# A minibinder against a CRP-like regulator, mutation by mutation

The starting design was a 63-residue helical minibinder set against a CRP-like cAMP-activated global transcriptional regulator from Desulfovibrionaceae. Nothing here was measured: the structures were predicted, and each mutation's effect was inferred from how a model rated the interface.

Target: MITHDVDEFWRVHVDSHAWEQVLHLGRKKEFKHGEVIINAGELVQELCYLQSGIVRMQRTAWDGAEKIIMHIEQNSLFSEAPFFINRPIRSYFSCYQDATVYFFSRKTVEEMLPKYPEIAKDIIRTLSEKISVLSNQSASLGLDSLDQRIIKFILLRYNSAPLHANEVISLGSLRMKDIASILGAHRATLYKSLKELEKAELIKMLPKNKIHILDIEGLSSLVYE

Starting design: SKYKTKEEVVKAYLREVGFSDVYTDKDIKELVQEEDFINFFLEALKDEGNEELYEAFLELVNQ

The two are predicted to dock like this:
Amino acid sequence: MITHDVDEFWRVHVDSHAWEQVLHLGRKKEFKHGEVIINAGELVQELCYLQSGIVRMQRTAWDGAEKIIMHIEQNSLFSEAPFFINRPIRSYFSCYQDATVYFFSRKTVEEMLPKYPEIAKDIIRTLSEKISVLSNQSASLGLDSLDQRIIKFILLRYNSAPLHANEVISLGSLRMKDIASILGAHRATLYKSLKELEKAELIKMLPKNKIHILDIEGLSSLVYE
Amino acid sequence: SKYKTKEEVVKAYLREVGFSDVYTDKDIKELVQEEDFINFFLEALKDEGNEELYEAFLELVNQ
């Protein structure tokens, strides 16, 4: 069974060798699985560096549902955007795997960055990498047609399938509304596009939330030309 | 109900959500005969809390 959480690992890491030089300026704290590190709605007062472990970023929807947004790997900054912008955080962070976190107060960061320019450069580099990732995601929504987004979604799941999938992908528990939300579309237009792909004999929609890919090369040619 | 055909219910829905141009009348006529579309449409109406169109469409399906 493949379950697809909304969350993904954010894989932008700091230079841990450089950061060793400044850890003594931070406040070290250890967390156990399940402990909350930052509550939603807080004004983030400290820059957070995850030295070891895994931190989970989550959001509570208006209806009370919990959504996992991402897992944060060791040697990463988290909550740095609201810290630098001085805005309340919309998500909360909890410990997923026993973790060591260093907290740097606003005063400490203001004093530290001029004295350790390599840390400042590293923060700039990691923010630039995050901007690049988000820019690519935004360009896909703005430049790709709905058909291209649907085909890329299908191909992603095909490429993630076990070797013995027989060109059938499973959508698992994803409903049409969930897929529409993921692709930035209305369910009516998503359904229309899927039927068009089916009429073109590129896919066949199957019972039990499955799709049979009839022409993998045809699908690929519509997005990678 | 005030709807006499499955097609009328689908068109009413598309007008409500602002996507009248997405489907032609021919598309709608074909789709309302397909079990997978019927299930998709009923699910959409239920998810959006559109009880009026849900009950109207379900009644027409069961004729």

The binder sat on a basic, largely helical patch. Its Val17 and Phe19 lay against the target's His186, while its Phe37 and Phe40 met the target's Tyr191. Acidic binder side chains paired with the target's Arg175 and Arg187, and with Lys192, Lys195 and Lys199. Each design was made from, and compared with, the baseline, meaning the best sequence up to that point.

## 1. E34W

E34W was disfavored by the calculation. Glu34, in a binder loop, had formed a salt bridge with the target's Lys195. Tryptophan is bulky and neutral, so losing that charge pair was a likely cost, though the variant could not be placed reliably.

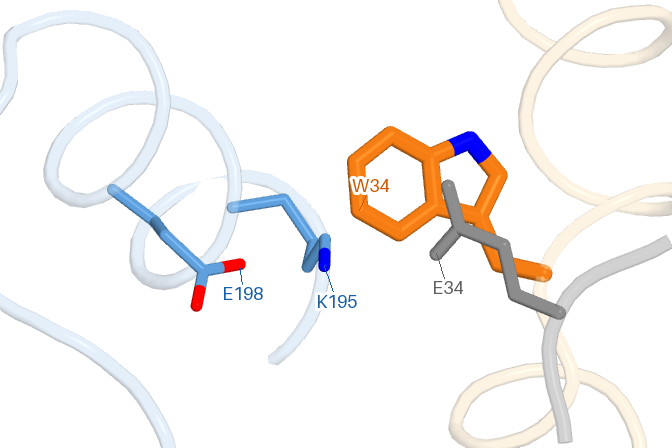
E34W beside the target's Lys195 and Glu198, with the old side chain gray, the new one orange and target residues blue. The close-ups each come from a single predicted structure, whose polar contacts are dashed; some don't hold up in repeat predictions, and the text doesn't count them.

## 2. E43H

With E43H, the modelled interaction became much weaker. Glu43, on the binder's third helix, had rested against the target's Arg175 and paired with its charge. The variant's position was uncertain, but a mostly neutral histidine would be a poor partner for arginine.

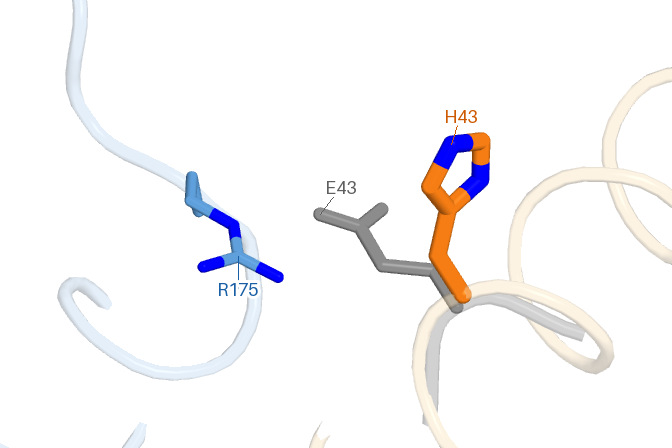
E43H laid onto the baseline pose, with the target's Arg175.

## 3. D27E

D27E left predicted binding essentially unchanged. The longer acid on the binder's second helix kept the salt bridge to the target's Lys192, while the binder's Leu31 lost contact with the target's Lys195. The starting design remained the baseline.

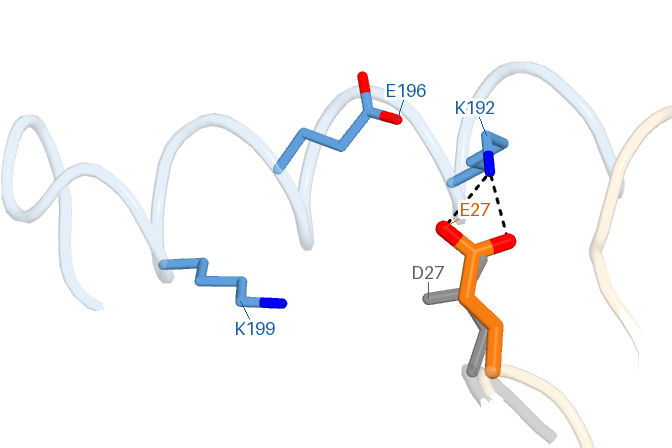
D27E with the target's Lys192, Glu196 and Lys199.

## 4. V22L/Y23F/D36P

V22L/Y23F/D36P outperformed the baseline in silico. In the binder's loop, Leu22 kept valine's contacts with the target's Thr189 and Lys192, including a backbone hydrogen bond, and also reached Ala188. Phe23 stayed against Lys192 but gave up tyrosine's packing and hydrogen bond with Ala188.

On the third helix, Pro36 only grazed the target's Tyr191. Aspartate's hydrogen bond to that residue and salt bridge to Lys195 were gone, as was its unfavorable proximity to the target's Glu198. The binder's Asp27 also switched from Lys192 to Lys199. Added packing and reduced repulsion may have helped, but no single mutation could be credited. All three were carried forward.

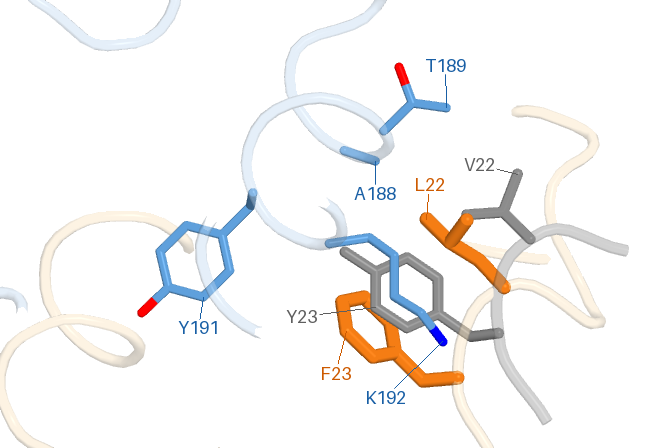
V22L and Y23F with the target's Ala188, Thr189, Tyr191 and Lys192.

## 5. F23Y

The reversion F23Y made no appreciable difference to the calculation. Either ring lay against the target's Lys192, and the restored hydroxyl did not recover its hydrogen bond to Ala188, suggesting that the ring was what mattered. The binder's Leu31 again lost touch with the target's Lys195. Phe23 was retained.

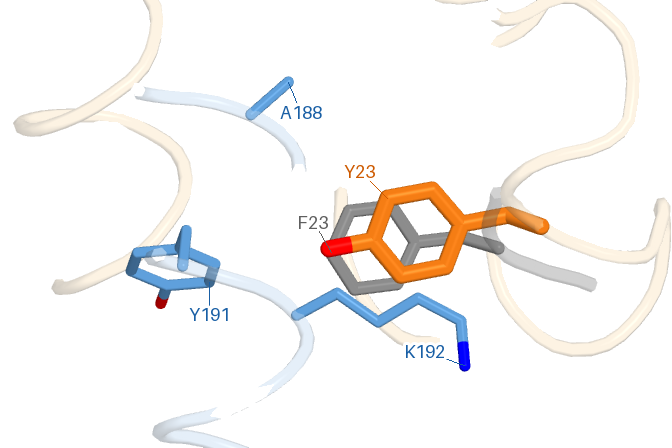
F23Y with the target's Ala188, Tyr191 and Lys192.

## 6. Y13E

Y13E was predicted to impair binding severely. Tyr13, on the binder's first helix, had only brushed the target's His186 and Arg187, and the variant had no dependable placement. The contacts did not explain so large a loss; perhaps the ring supported the binder's own fold.

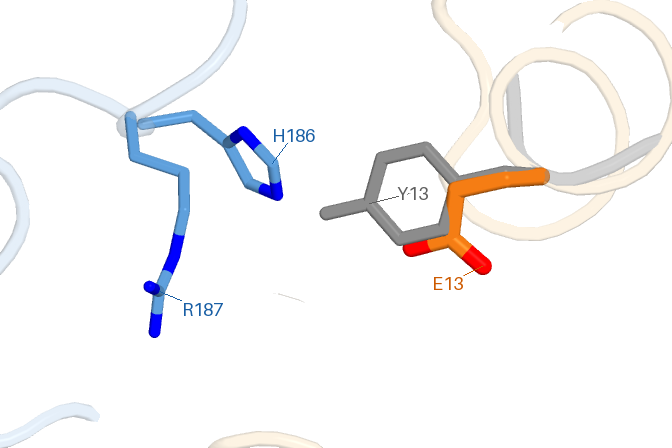
Y13E superimposed on the baseline pose, with the target's His186 and Arg187.

## 7. F23Q/L31Q/E48Y

F23Q/L31Q/E48Y was far less likely to bind, by the model. The binder's Phe23 and Leu31 had leaned on the target's Lys192 and Lys195, respectively, and Glu48 had paired with the target's Arg187. Two hydrophobic side chains and a charge disappeared together, and no clear complex emerged, so the loss could not be apportioned.

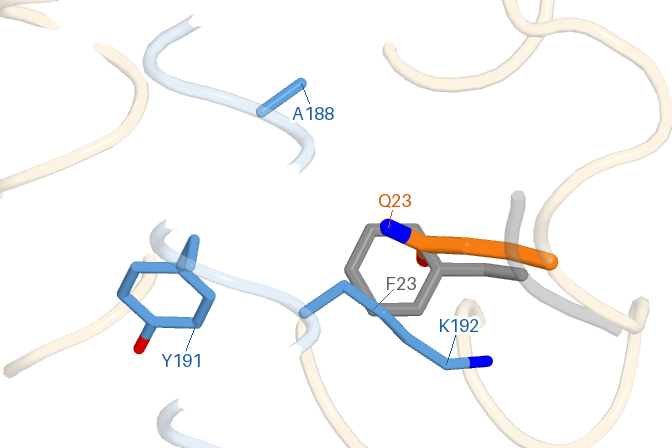
F23Q laid onto the baseline pose, with the target's Ala188, Tyr191 and Lys192.

## 8. F37Q

The calculation strongly disfavored F37Q. Phe37, on the binder's third helix, had both packed against the target's Tyr191 and made a backbone hydrogen bond to it. Glutamine could in principle keep that bond, which pointed to the missing ring, although the variant's geometry was too uncertain to confirm this.

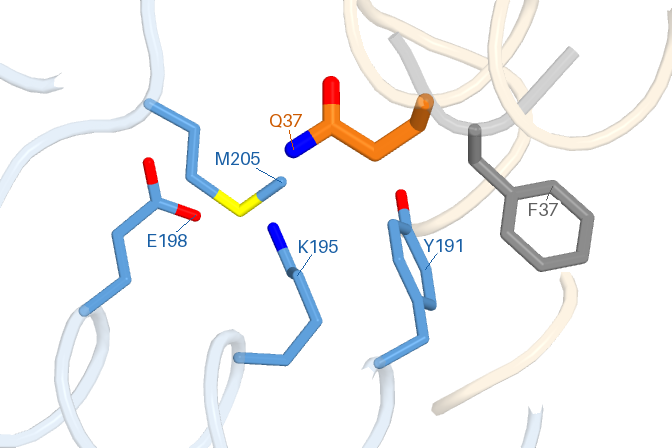
F37Q with the target's Tyr191, Lys195, Glu198 and Met205.

## 9. A44Q

A44Q underperformed by a wide margin in silico. Ala44, farther along the same helix, had sat against the target's Arg187, which also paired with the binder's Asp47 and Glu48. The model settled on no firm arrangement; plausibly glutamine crowded a space suited to a methyl group.

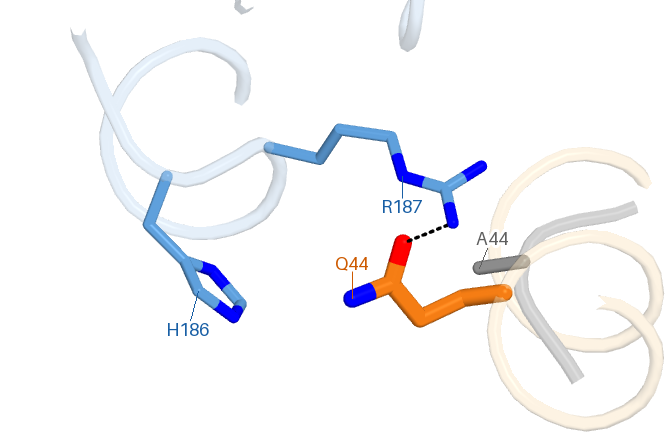
A44Q with the target's His186 and Arg187.

## 10. E34K

E34K greatly weakened the modelled interaction. In this baseline, the binder's Glu34 paired with the target's Lys195 but also lay near its Glu198. Lysine might have suited that acid, yet gave no convincing complex. Together with the tryptophan result, this suggested that complementing Lys195 mattered more.

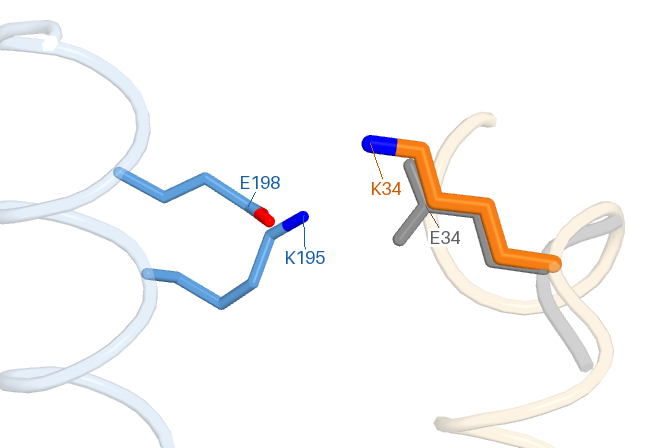
E34K overlaid on the baseline pose, with the target's Lys195 and Glu198.

## 11. F23V

By the model, F23V made binding much less likely. The binder's loop phenylalanine had lain against the target's Lys192, whose long aliphatic stem offers a ring a good surface. Short, branched valine probably could not cover it, though no trustworthy pose was obtained.

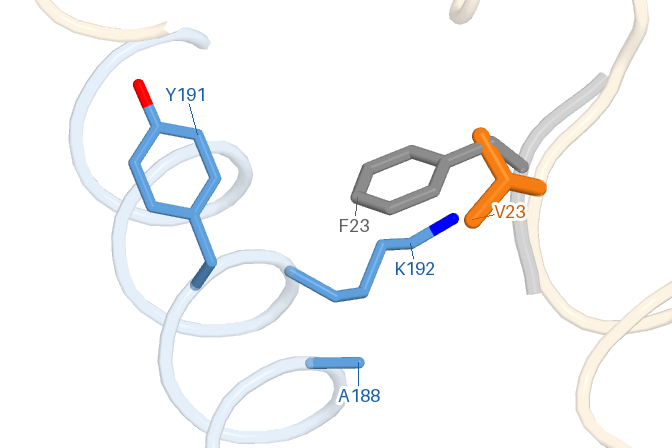
F23V laid onto the baseline pose, with the target's Ala188, Tyr191 and Lys192.

## 12. F40Y

F40Y was predicted to impair binding. Phe40, on the binder's third helix, had nestled among the target's Met176, Arg187 and Tyr191. The variant's placement was doubtful, but an added hydroxyl may have lacked either room or a hydrogen-bonding partner there.

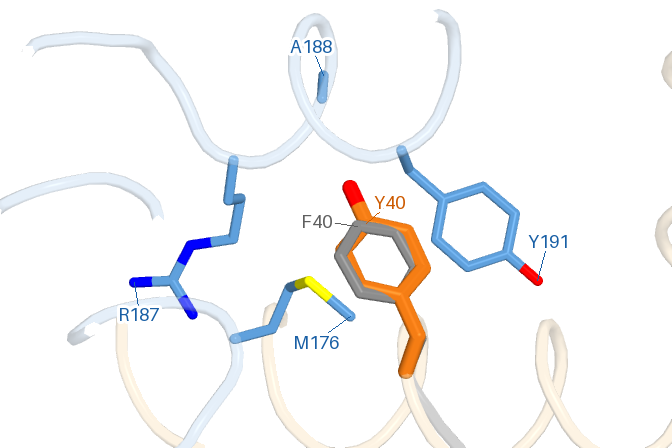
F40Y with the target's Met176, Arg187, Ala188 and Tyr191.

## 13. F23N

F23N was heavily disfavored by the calculation. A small polar amide replaced the binder ring that had met the target's Lys192, and the binding mode became unclear. With tyrosine tolerated and valine not, the position appeared to need a large, probably aromatic, surface.

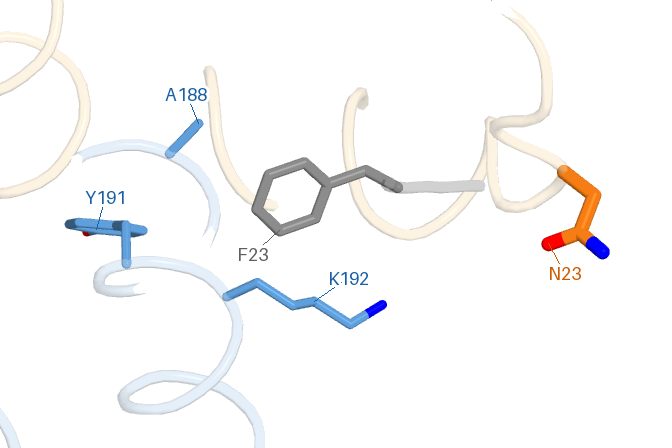
F23N superimposed on the baseline pose, with the target's Ala188, Tyr191 and Lys192.

## 14. P36L

With P36L, the modelled interaction became much stronger. Where the binder's proline had scarcely reached the target's Tyr191, leucine lay against Met205, Leu206 and Pro207 on a target strand. Covering this hydrophobic patch, which neither aspartate nor proline had engaged, likely explained the gain. The binder's Glu43 lost its packing against the target's Arg175 but kept the salt bridge. This design became the baseline.

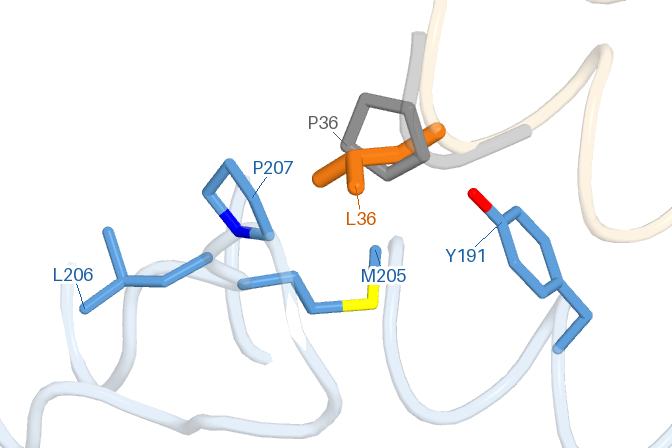
P36L with the target's Tyr191, Met205, Leu206 and Pro207.

## 15. L22Y

L22Y markedly underperformed the new baseline in silico. The binder's loop leucine had fitted against the target's Ala188, Thr189 and Lys192. The variant could not be positioned with confidence, but since valine and leucine had both been accommodated, tyrosine was probably too large.

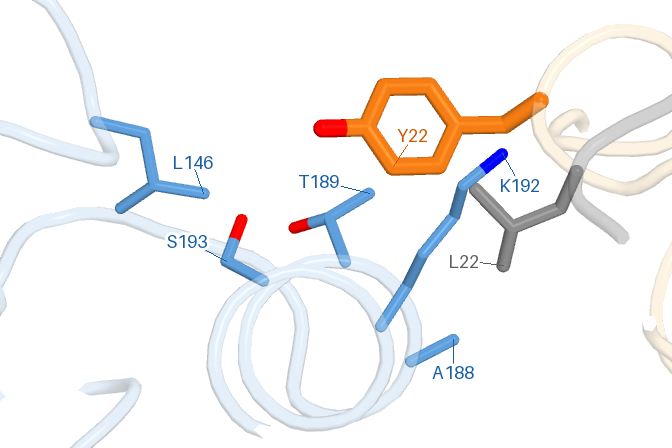
L22Y with the target's Leu146, Ala188, Thr189, Lys192 and Ser193.

## 16. D27E

D27E, made on this baseline, was predicted to improve binding. The binder's Asp27 had paired only with the target's Lys199, whereas glutamate bridged Lys192 and Lys199, despite approaching the target's Glu196. The binder's Glu43 also regained its packing against Arg175. The same mutation had been neutral in design 3, where it reached only Lys192, so the extra length apparently paid off only in the altered background. It was kept.

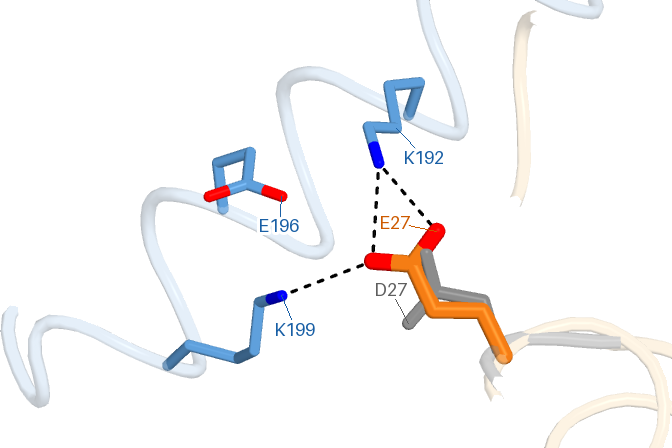
D27E with the target's Lys192, Glu196 and Lys199.

## What this target wants from a binder

Design 16 was the best overall. It carried V22L/Y23F/D27E/D36L relative to the start, far outperformed it in silico, and had a confidently predicted interface.

Final design: SKYKTKEEVVKAYLREVGFSDLFTDKEIKELVQEELFINFFLEALKDEGNEELYEAFLELVNQ

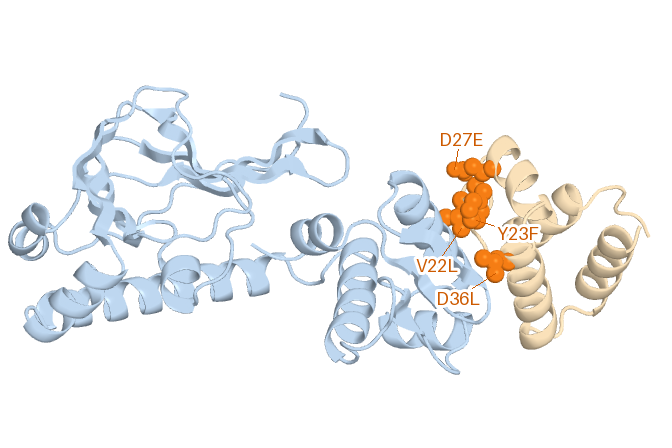
The final complex, with the target pale blue, the binder pale orange and side chains that differ from the start as orange spheres.

The predictions favored hydrophobic packing supported by acids. On the binder, that meant leucine at 36 for the target's Met205–Pro207 strand, and phenylalanines at 37 and 40 around the target's Tyr191. It also meant a moderate aliphatic residue at 22 and a ring at 23 against the target's Lys192, with a small alanine at 44 beside Arg187.

Glutamates were favored at binder position 27 for the target's Lys192 and Lys199, at 34 for Lys195, and at 43 for Arg175. The binder's Asp47 and Glu48 completed the salt bridges to the arginines, though neither was tested alone. The calculations argued against removing the charge at 34 or 43, giving up the rings at 13, 23 or 37, adding a hydroxyl at 40, and placing bulkier side chains at 22 or 44.